# An antibody Fv against a Lactobacillus DUF3862 protein

The surface covered by this binder is a patch of helices and loops, with a small contribution from a strand, on a DUF3862 domain-containing protein from Lactobacillus. The patch is rich in acidic and polar side chains and includes a few leucines. The sequence used here may be a single domain of the protein.

Target sequence: MFKRIKKIKKLAMTISMVFAAVKAVESYGKKVQDKNKQKQVVENSRILQAKKLREKFNLVNVGDLTDDGHGGSNESEILELFGEPDVITDSKIQDIDVKVYTWRRNMIILTIQLTSDHVISKNITGFRWGERPEKLTLEVFDNLETNSSYSSIIGLIDEPDGYNESRINDHSLITATWRTGLNGRRGANAILLFRDDQLIDKSQVHLA

Starting Fv, heavy and light variable domains: VH: EVQLVESGGGLVQPGGSLRLSCAASGFTLRLYRIHWVRQAPGKGLEWVASILAAVGKTYYADSVKGRFTISADTSKNTAYLQMNSLRAEDTAVYYCARYDNKSDKTYWGQGTLVTVSS VL: DIQMTQSPSSLSASVGDRVTITCRASQSIYNDLAWYQQKPGKAPKLLIYSASRLQSGVPSRFSGSRSGTDFTLTISSLQPEDFATYYCQQYKSIPWTFGQGTKVEIK

Here is the predicted structure of the unmutated complex.
């Protein structure tokens, strides 16, 4: 009698402990799954905000440093698009006073240079478009022709991830960098240089 | 060719409502800030409102804030000015305008007359 | 808000006269100033942008200049088609603000 009651009590305690352990494992698994879903929601929000920032960057017009920034977006337009800069510094280019505005958004660094309240240079680094068709292969790269326009190039291989544009003495310079939308091994990239809307130089690493 | 065409003006009683349209052609409206500017009979020019649809930013003159709403339909390449609680002092020719610092041109429509009278 | 004070409010002149119209900004607007010509029943026509730059198709008798916050539109030799109302406009910031206008009338 007493041995049988002790045996039943041990079995009931063991079954209860197994249920508690299973519930604890299920509750822990739910917490981990919820935490991973929250991380994914935050990351998706950051990706959307980064694309919105890059689209705003595309709205900025670049004026000529030696023509009082003529043709460039003005400071009020820049502040409307991007808000207050994180850093403002004063500089000179060819003895012309320039203000340098810098915004940091996660890994993205946005730099706008102004003279006479107008943009004369814009630069974005650390941005990536993310997953997109791999239009830029080594074969496509090799066939990109000197003197091709920027618009014709991005029609073939989509927009670059990184972009720099400046104007001085009625001449423009664009440096464009692809790190996504390309085919190659890890670390593959391409850099194209345009002067006066004509491709003048190209380089690549690890395209296939 | 860049063009802006206003429409929707007319006679309306005080307290009434009217919606103006600014149909754009020759450019993508979403990418440029569109302004409404008005001119009362025999008076100067007064800025009213503006919108940059690509960013969703709007601004209003204090004289119209809370009564007027600027909007855009990018699929129709058209901006709108919804005018509510109209007053006699809102009587004016209403112009839509676009300034583009890259081309250094301001493009104006021909205007549409709004008359607020009993 | 940036106030634009334009003078004179009106003037009378003869064909061939030199005409000068001034605007003063209440604060620095750098070169972000335009001049417009307006004839009755018409939209404003851009004459000068960036304080001193002549719009394409505008006659060279029109010129603009800046000294600090003071801006000047000059018509070197008035022509019959120049009798109109002229406005200055700042576009440095929103809201856009306009001068009160100057009516140029035949003497």
């Amino acid at each position: 009698m007493f041995k049988r009651i002790k045996k039943i009590k041990k079995l009931a305690m063991t079954i209860s402990m197994v249920f508690a352990a299973v519930k604890a494992v299920e509750s822990y698994g739910k917490k981990v799954q919820d935490k991973n879903k929250q991380k994914q929601v935050v990351e998706n929000s950051r990706i959307l905000q980064a694309k919105k920032l890059r689209e705003k960057f595309n709205l900025v017009n670049v004026g000529d440093l030696t023509d009082d920034g003529h043709g460039g977006s003005n400071e009020s337009e820049i502040l409307e698009l991007f808000g207050e800069p994180d850093v403002i510094t004063d500089s000179k280019i060819q003895d012309i006073d320039v203000k340098v505005y810098t915004w940091r958004r996660n890994m993205i660094i946005l730099t706008i240079q102004l003279t006479s309240d107008h943009v004369i240079s814009k630069n974005i680094t650390g941005f990536r478009w993310g997953e997109r068709p791999e239009k830029l292969t080594l074969e496509v790269f090799d066939n990109l022709e000197t003197n091709s326009s920027y618009s014709s190039i991005i029609g073939l291989i989509d927009e670059p991830d990184g972009y720099n544009e400046s104007r001085i003495n009625d001449h423009s310079l664009i440096t464009a960098t692809w790190r996504t939308g390309l085919n190659g091994r890890r670390g593959a990239n391409a850099i194209l240089l345009f002067r006066d809307d004509q491709l003048i130089d190209k380089s690549q690493v690890h395209l296939a | 060719e860049v063009q802006l065409v206003e429409s929707g003006g007319g006679l309306v009683q005080p307290g009434g409502s009217l919606r103006l349209s600014c149909a754009a052609s020759g450019f993508t409206l979403r990418l440029y800030r569109i302004h409404w500017v008005r001119q009362a009979p025999g008076k100067g020019l007064e800025w009213v409102a503006s919108i940059l649809a690509a960013v969703g930013k709007t601004y209003y003159a204090d004289s119209v804030k809370g009564r007027f709403t600027i909007s855009a339909d990018t699929s129709k390449n058209t901006a709108y000015l919804q005018m509510n609680s109209l007053r006699a002092e809102d009587t004016a020719v209403y112009y839509c305008a676009r300034y583009d610092n890259k081309s250094d041109k301001t493009y104006w429509g021909q205007g549409t007359l709004v008359t607020v009278s009993s | 808000d940036i106030q634009m004070t334009q003078s004179p409010s009106s003037l009378s002149a003869s064909v061939g006269d030199r005409v000068t119209i001034t605007c003063r900004a209440s604060q620095s607007i750098y070169n972000d100033l335009a001049w417009y010509q307006q004839k009755p029943g018409k939209a404003p026509k851009l004459l000068i942008y960036s304080a001193s730059r002549l719009q394409s198709g505008v006659p060279s008798r029109f010129s603009g200049s800046r000294s600090g916050t003071d801006f000047t539109l000059t018509i070197s030799s008035l022509q019959p088609e120049d009798f109109a109302t002229y406005y200055c406009q700042q576009y440095k910031s929103i809201p856009w603000t306009f001068g009160q206008g100057t009516k140029v009338e035949i003497k």

All structures and binding effects described here come from computational prediction, and none from laboratory measurement. Residues are numbered sequentially along each chain, without an antibody numbering scheme. Each variant is built on the working design, meaning the best one so far, and compared with it. The first working design is the starting Fv, which has no reliably modelled position on the target.

## The CDR3 lysines

The heavy-chain K102T variant is predicted to bind the target less well than the working design. The mutation replaces a long, positively charged side chain in CDR-H3 with a short, neutral one. Losing a positive charge could be costly against an acidic surface, but neither design settles into a dependable pose, so there are no contacts to support that reading. Lys102 stays.

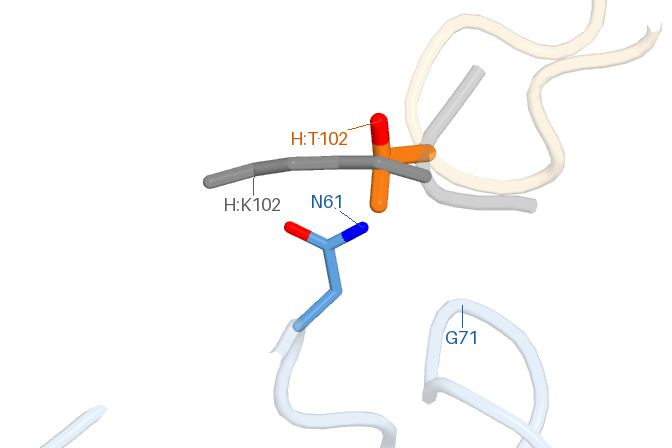
Heavy-chain K102T beside target Asn61 and Gly71, with the old side chain in gray, the new one in orange and target residues in blue. Here and below, any dashes link polar atoms that lie close in one sampled model; the description keeps to bonds found in a majority of the models.

Light-chain K92R, in CDR-L3, loosens the modelled hold on the target. Arginine keeps the charge of lysine but carries it on a broader, flat guanidinium group, so charge alone does not seem to describe what this position needs. The binder's placement is again uncertain both before and after, leaving the cause open. Lys92 is kept.

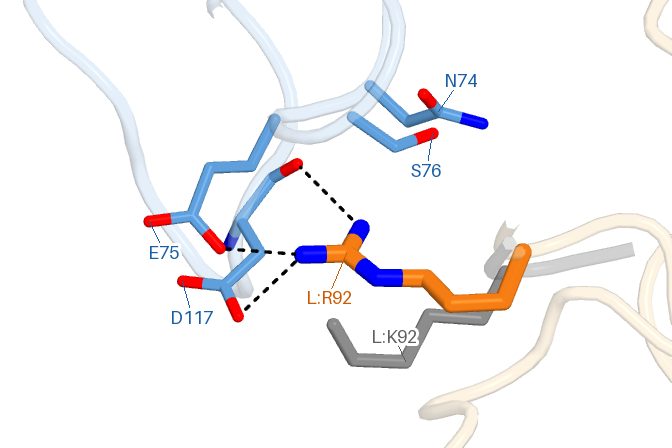
Light-chain K92R with target Asn74, Glu75, Ser76 and Asp117.

## The heavy-chain loops around target Glu80 and Asn61

Heavy-chain Y59H is likely an improvement, according to the prediction. With tyrosine at this CDR-H2 position the complex has no trustworthy arrangement. With histidine it gains one, in which His59 lies against target Glu80 and forms a hydrogen bond to it. The smaller imidazole ring can donate a hydrogen bond to a carboxylate at a shorter reach than tyrosine's hydroxyl, which may suit the space available. This variant becomes the working design.

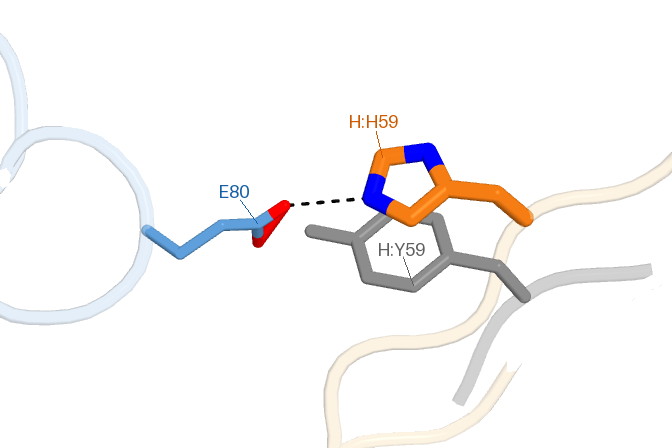
Heavy-chain Y59H with target Glu80.

Next, heavy-chain N101S in CDR-H3 comes out ahead of the working design in predicted binding. Asn101 forms hydrogen bonds to target Asn61 and Glu77 and rests against Ser73, whereas serine keeps only the bond to Asn61. The gain therefore comes with fewer contacts. One interpretation is that a small hydroxyl side chain supplies the useful bond while letting the loop sit more comfortably. N101S is carried forward.

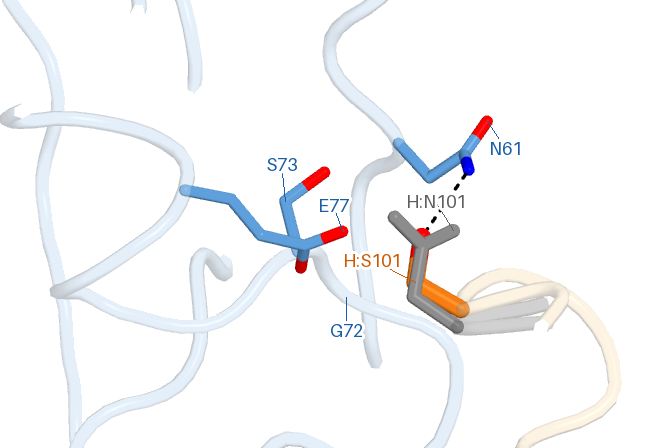
Heavy-chain N101S with target Asn61, Gly72, Ser73 and Glu77.

For heavy-chain K57Y, the computed affinity improves on the working design. Lys57, in CDR-H2, touches target Glu80 without forming a salt bridge. Tyrosine preserves that contact and adds a hydrogen bond to target Lys56. Its ring offers a flat packing surface and its hydroxyl a polar partner, while the swap also removes a positive charge near the target's lysine. Nearby, heavy-chain Ala54 gains contact with target Leu59, and heavy-chain Val55 loses contact with target Leu81. The working design now carries Y59H+N101S+K57Y.

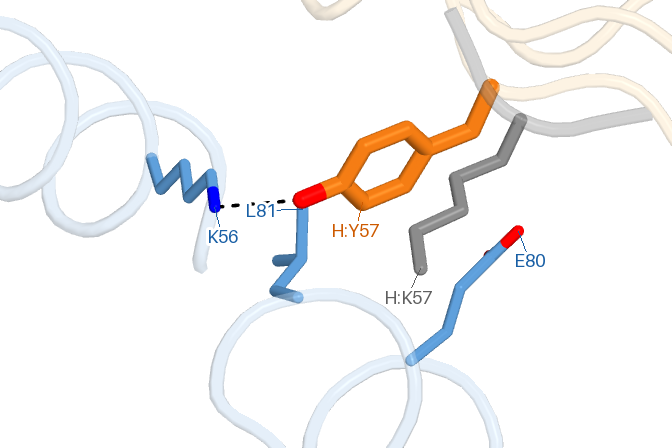
Heavy-chain K57Y with target Lys56, Glu80 and Leu81.

The heavy-chain S101A variant is expected to be a weaker binder than the working design. Alanine still touches target Asn61, but without serine's hydroxyl it cannot form the hydrogen bond. Since that group is the only difference between the two side chains, the result suggests that small size is not enough here and that the polar link matters. Ser101 stays.

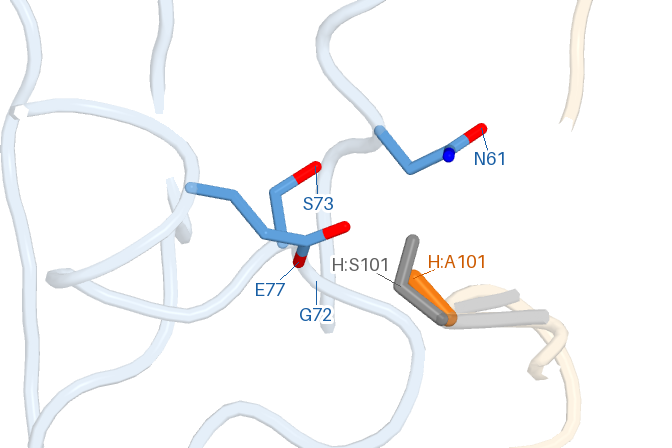
Heavy-chain S101A with target Asn61, Gly72, Ser73 and Glu77.

Heavy-chain R33L leaves the predicted grip on the target far looser. Arg33, in CDR-H1, forms a salt bridge with target Glu80, the residue that heavy-chain Tyr57 and His59 also contact. Leucine offers neither charge nor hydrogen bonding, and the variant can no longer be placed with confidence. The arginine probably anchors this cluster by compensating the glutamate's charge as the binder covers it. Arg33 is retained.

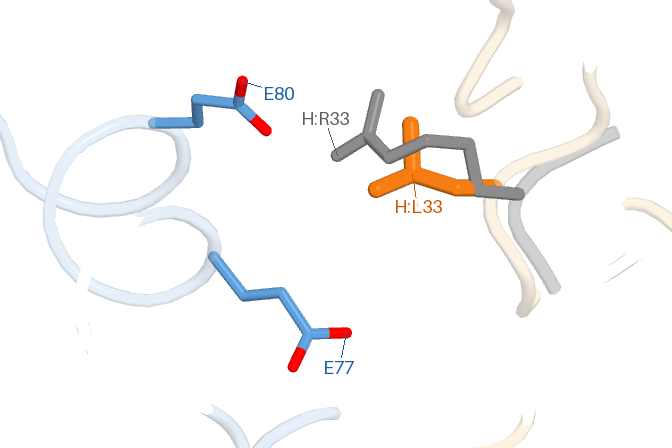
Heavy-chain R33L with target Glu77 and Glu80.

Heavy-chain A54P is likely a wash for predicted binding. Alanine and proline both lie against target Leu59, as suits small nonpolar residues facing a leucine. The changes appear outside this CDR-H2 position. Heavy-chain Leu31 gains contact with target Leu59, Glu77 and Leu81, while heavy-chain Ser101 loses its hydrogen bond to target Asn61. The backbones of light-chain Tyr91 and Lys92 also lose their hydrogen bonds to target Asn74. The added packing may roughly offset the lost polar contacts, and the working design keeps Ala54.

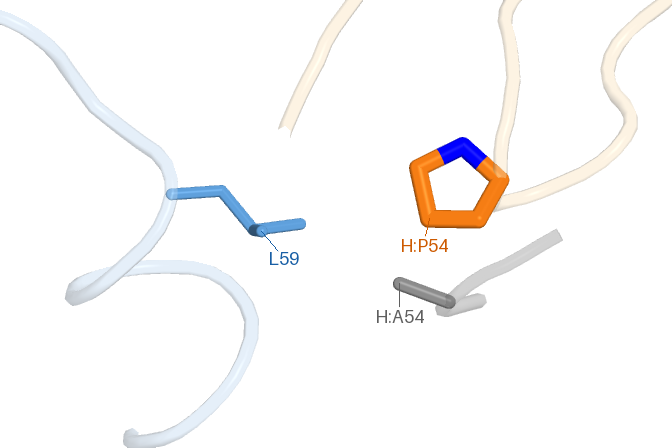
Heavy-chain A54P with target Leu59.

Against the working design, heavy-chain S101K comes out worse in modelled binding. Lysine reaches across target Asn61, Ser73 and Glu77 and forms a salt bridge with Glu77, but serine's hydrogen bond to Asn61 is gone. A new charge pair looks attractive on an acidic target, yet here it apparently fails to repay the lost bond and the cost of fitting a long, flexible side chain. The mutation is dropped.

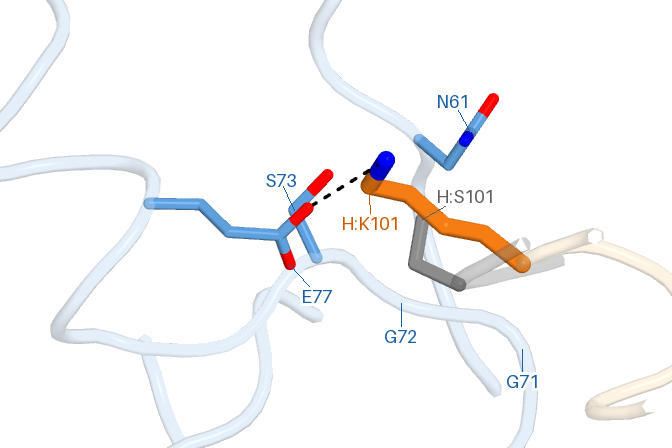
Heavy-chain S101K with target Asn61, Ser73 and Glu77.

With heavy-chain Y57W, the computed affinity falls steeply. Tyr57 bonds to target Lys56 and lies against Glu80, whereas the tryptophan variant has no dependable pose from which to read contacts. Tryptophan is also aromatic, but it is bulkier and lacks the hydroxyl that can accept a hydrogen bond from a lysine. Either difference could be responsible. Tyr57 stays.

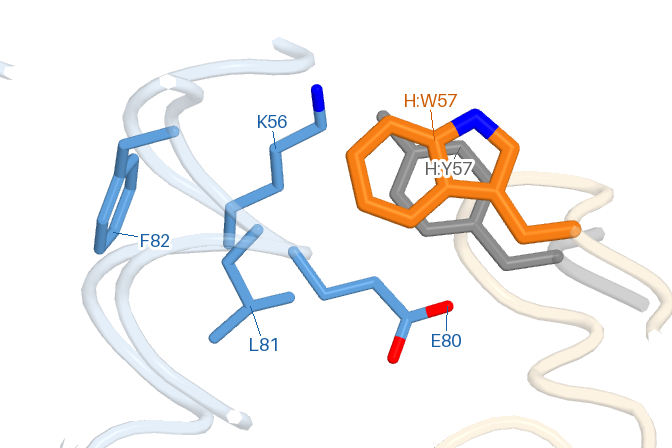
Heavy-chain Y57W with target Lys56, Glu80, Leu81 and Phe82.

The heavy-chain S101Y variant is predicted to bind far less well than the working design. Tyrosine presses against target Ser73 and Glu77 and forms a hydrogen bond to Glu77, while heavy-chain Arg33 gains a salt bridge with that same glutamate. The bond to target Asn61 is lost. Asparagine, lysine and tyrosine at position 101 all reach Glu77, and all fare worse than serine, as does alanine. Together they suggest a site that favors a side chain both small and able to bond to Asn61. Ser101 remains.

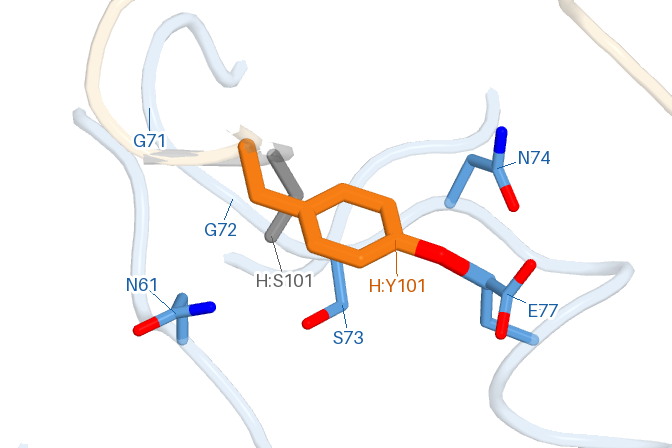
Heavy-chain S101Y with target Asn61, Ser73, Asn74 and Glu77.

## The light-chain loops around target Asp67 and Asp117

Light-chain R53Q greatly weakens the modelled hold on the target. Arg53, in CDR-L2, forms a salt bridge with target Asp67 and lies against His70, both in a loop. Glutamine is polar but shorter and uncharged, and it makes no lasting contact with the target. The site seems to need arginine's charge, its reach or both, so Arg53 is kept.

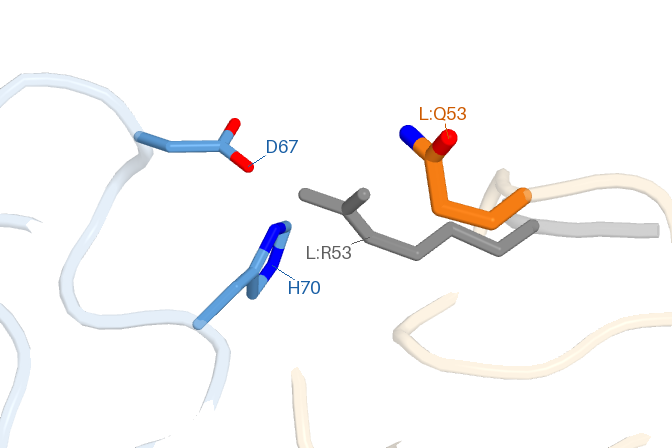
Light-chain R53Q with target Asp67 and His70.

Light-chain Y30I likely makes little difference to predicted binding. At this CDR-L1 position, tyrosine and isoleucine both rest against target Ser116 and Asp117. The contact appears to need only some side-chain surface, with no special role for the aromatic ring or its hydroxyl. The working design keeps Tyr30.

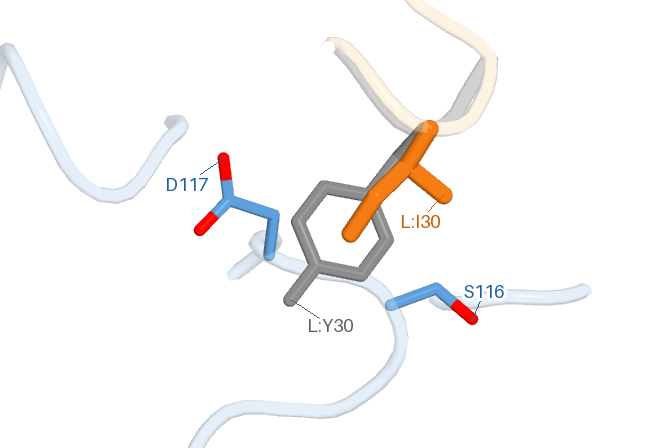
Light-chain Y30I with target Ser116 and Asp117.

Light-chain R53L ranks far below the working design in predicted binding. Leucine cannot reproduce the salt bridge to target Asp67, and the complex loses its well-defined pose, so there is no evidence that it takes over the packing against His70. A polar and a nonpolar replacement both do badly here, which points to the charge pair as the important feature. Arg53 stays.

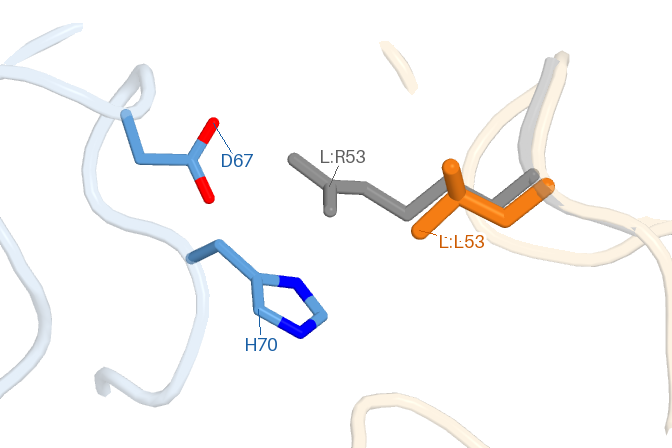
Light-chain R53L with target Asp67 and His70, with the variant superimposed on the earlier design's pose.

## The complete interface

The best design overall carries heavy-chain Y59H+N101S+K57Y and an unchanged light chain. It is predicted to bind far better than the starting Fv, although confidence in the modelled interface is only moderate.

Final Fv: VH: EVQLVESGGGLVQPGGSLRLSCAASGFTLRLYRIHWVRQAPGKGLEWVASILAAVGYTHYADSVKGRFTISADTSKNTAYLQMNSLRAEDTAVYYCARYDSKSDKTYWGQGTLVTVSS VL: DIQMTQSPSSLSASVGDRVTITCRASQSIYNDLAWYQQKPGKAPKLLIYSASRLQSGVPSRFSGSRSGTDFTLTISSLQPEDFATYYCQQYKSIPWTFGQGTKVEIK

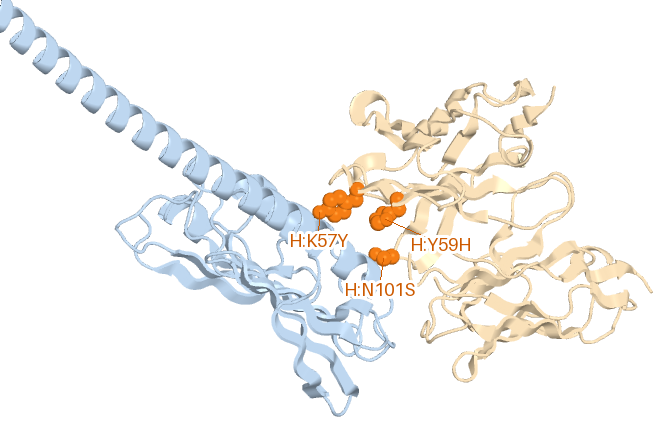
The whole final complex, with the target in pale blue, the binder in pale orange and the side chains that differ from the start as orange spheres.

## What the target wants from a binder

The predictions favor an arginine facing each of two acidic target residues: heavy-chain Arg33 at Glu80 and light-chain Arg53 at Asp67. Around Glu80 they also favor heavy-chain His59 as a hydrogen-bond partner, and heavy-chain Tyr57, which packs there while bonding to target Lys56. Target Asn61 is best served by a small polar residue, serine, at heavy-chain position 101.

Both CDR3 lysines are preferred to the replacements tried, although those comparisons lack reliable poses. In the final model, heavy-chain Lys102 touches target Asn61. Light-chain Lys92 forms salt bridges with target Glu75 and Asp117, and its backbone bonds to Asn74 and Ser76. The packing positions are more forgiving, with heavy-chain 54 accepting alanine or proline and light-chain 30 accepting tyrosine or isoleucine.

The predictions argue against neutral replacements for either arginine, tryptophan at heavy-chain 57, and either removing the hydroxyl or adding bulk at heavy-chain 101, even when a larger side chain brings new contacts with target Glu77.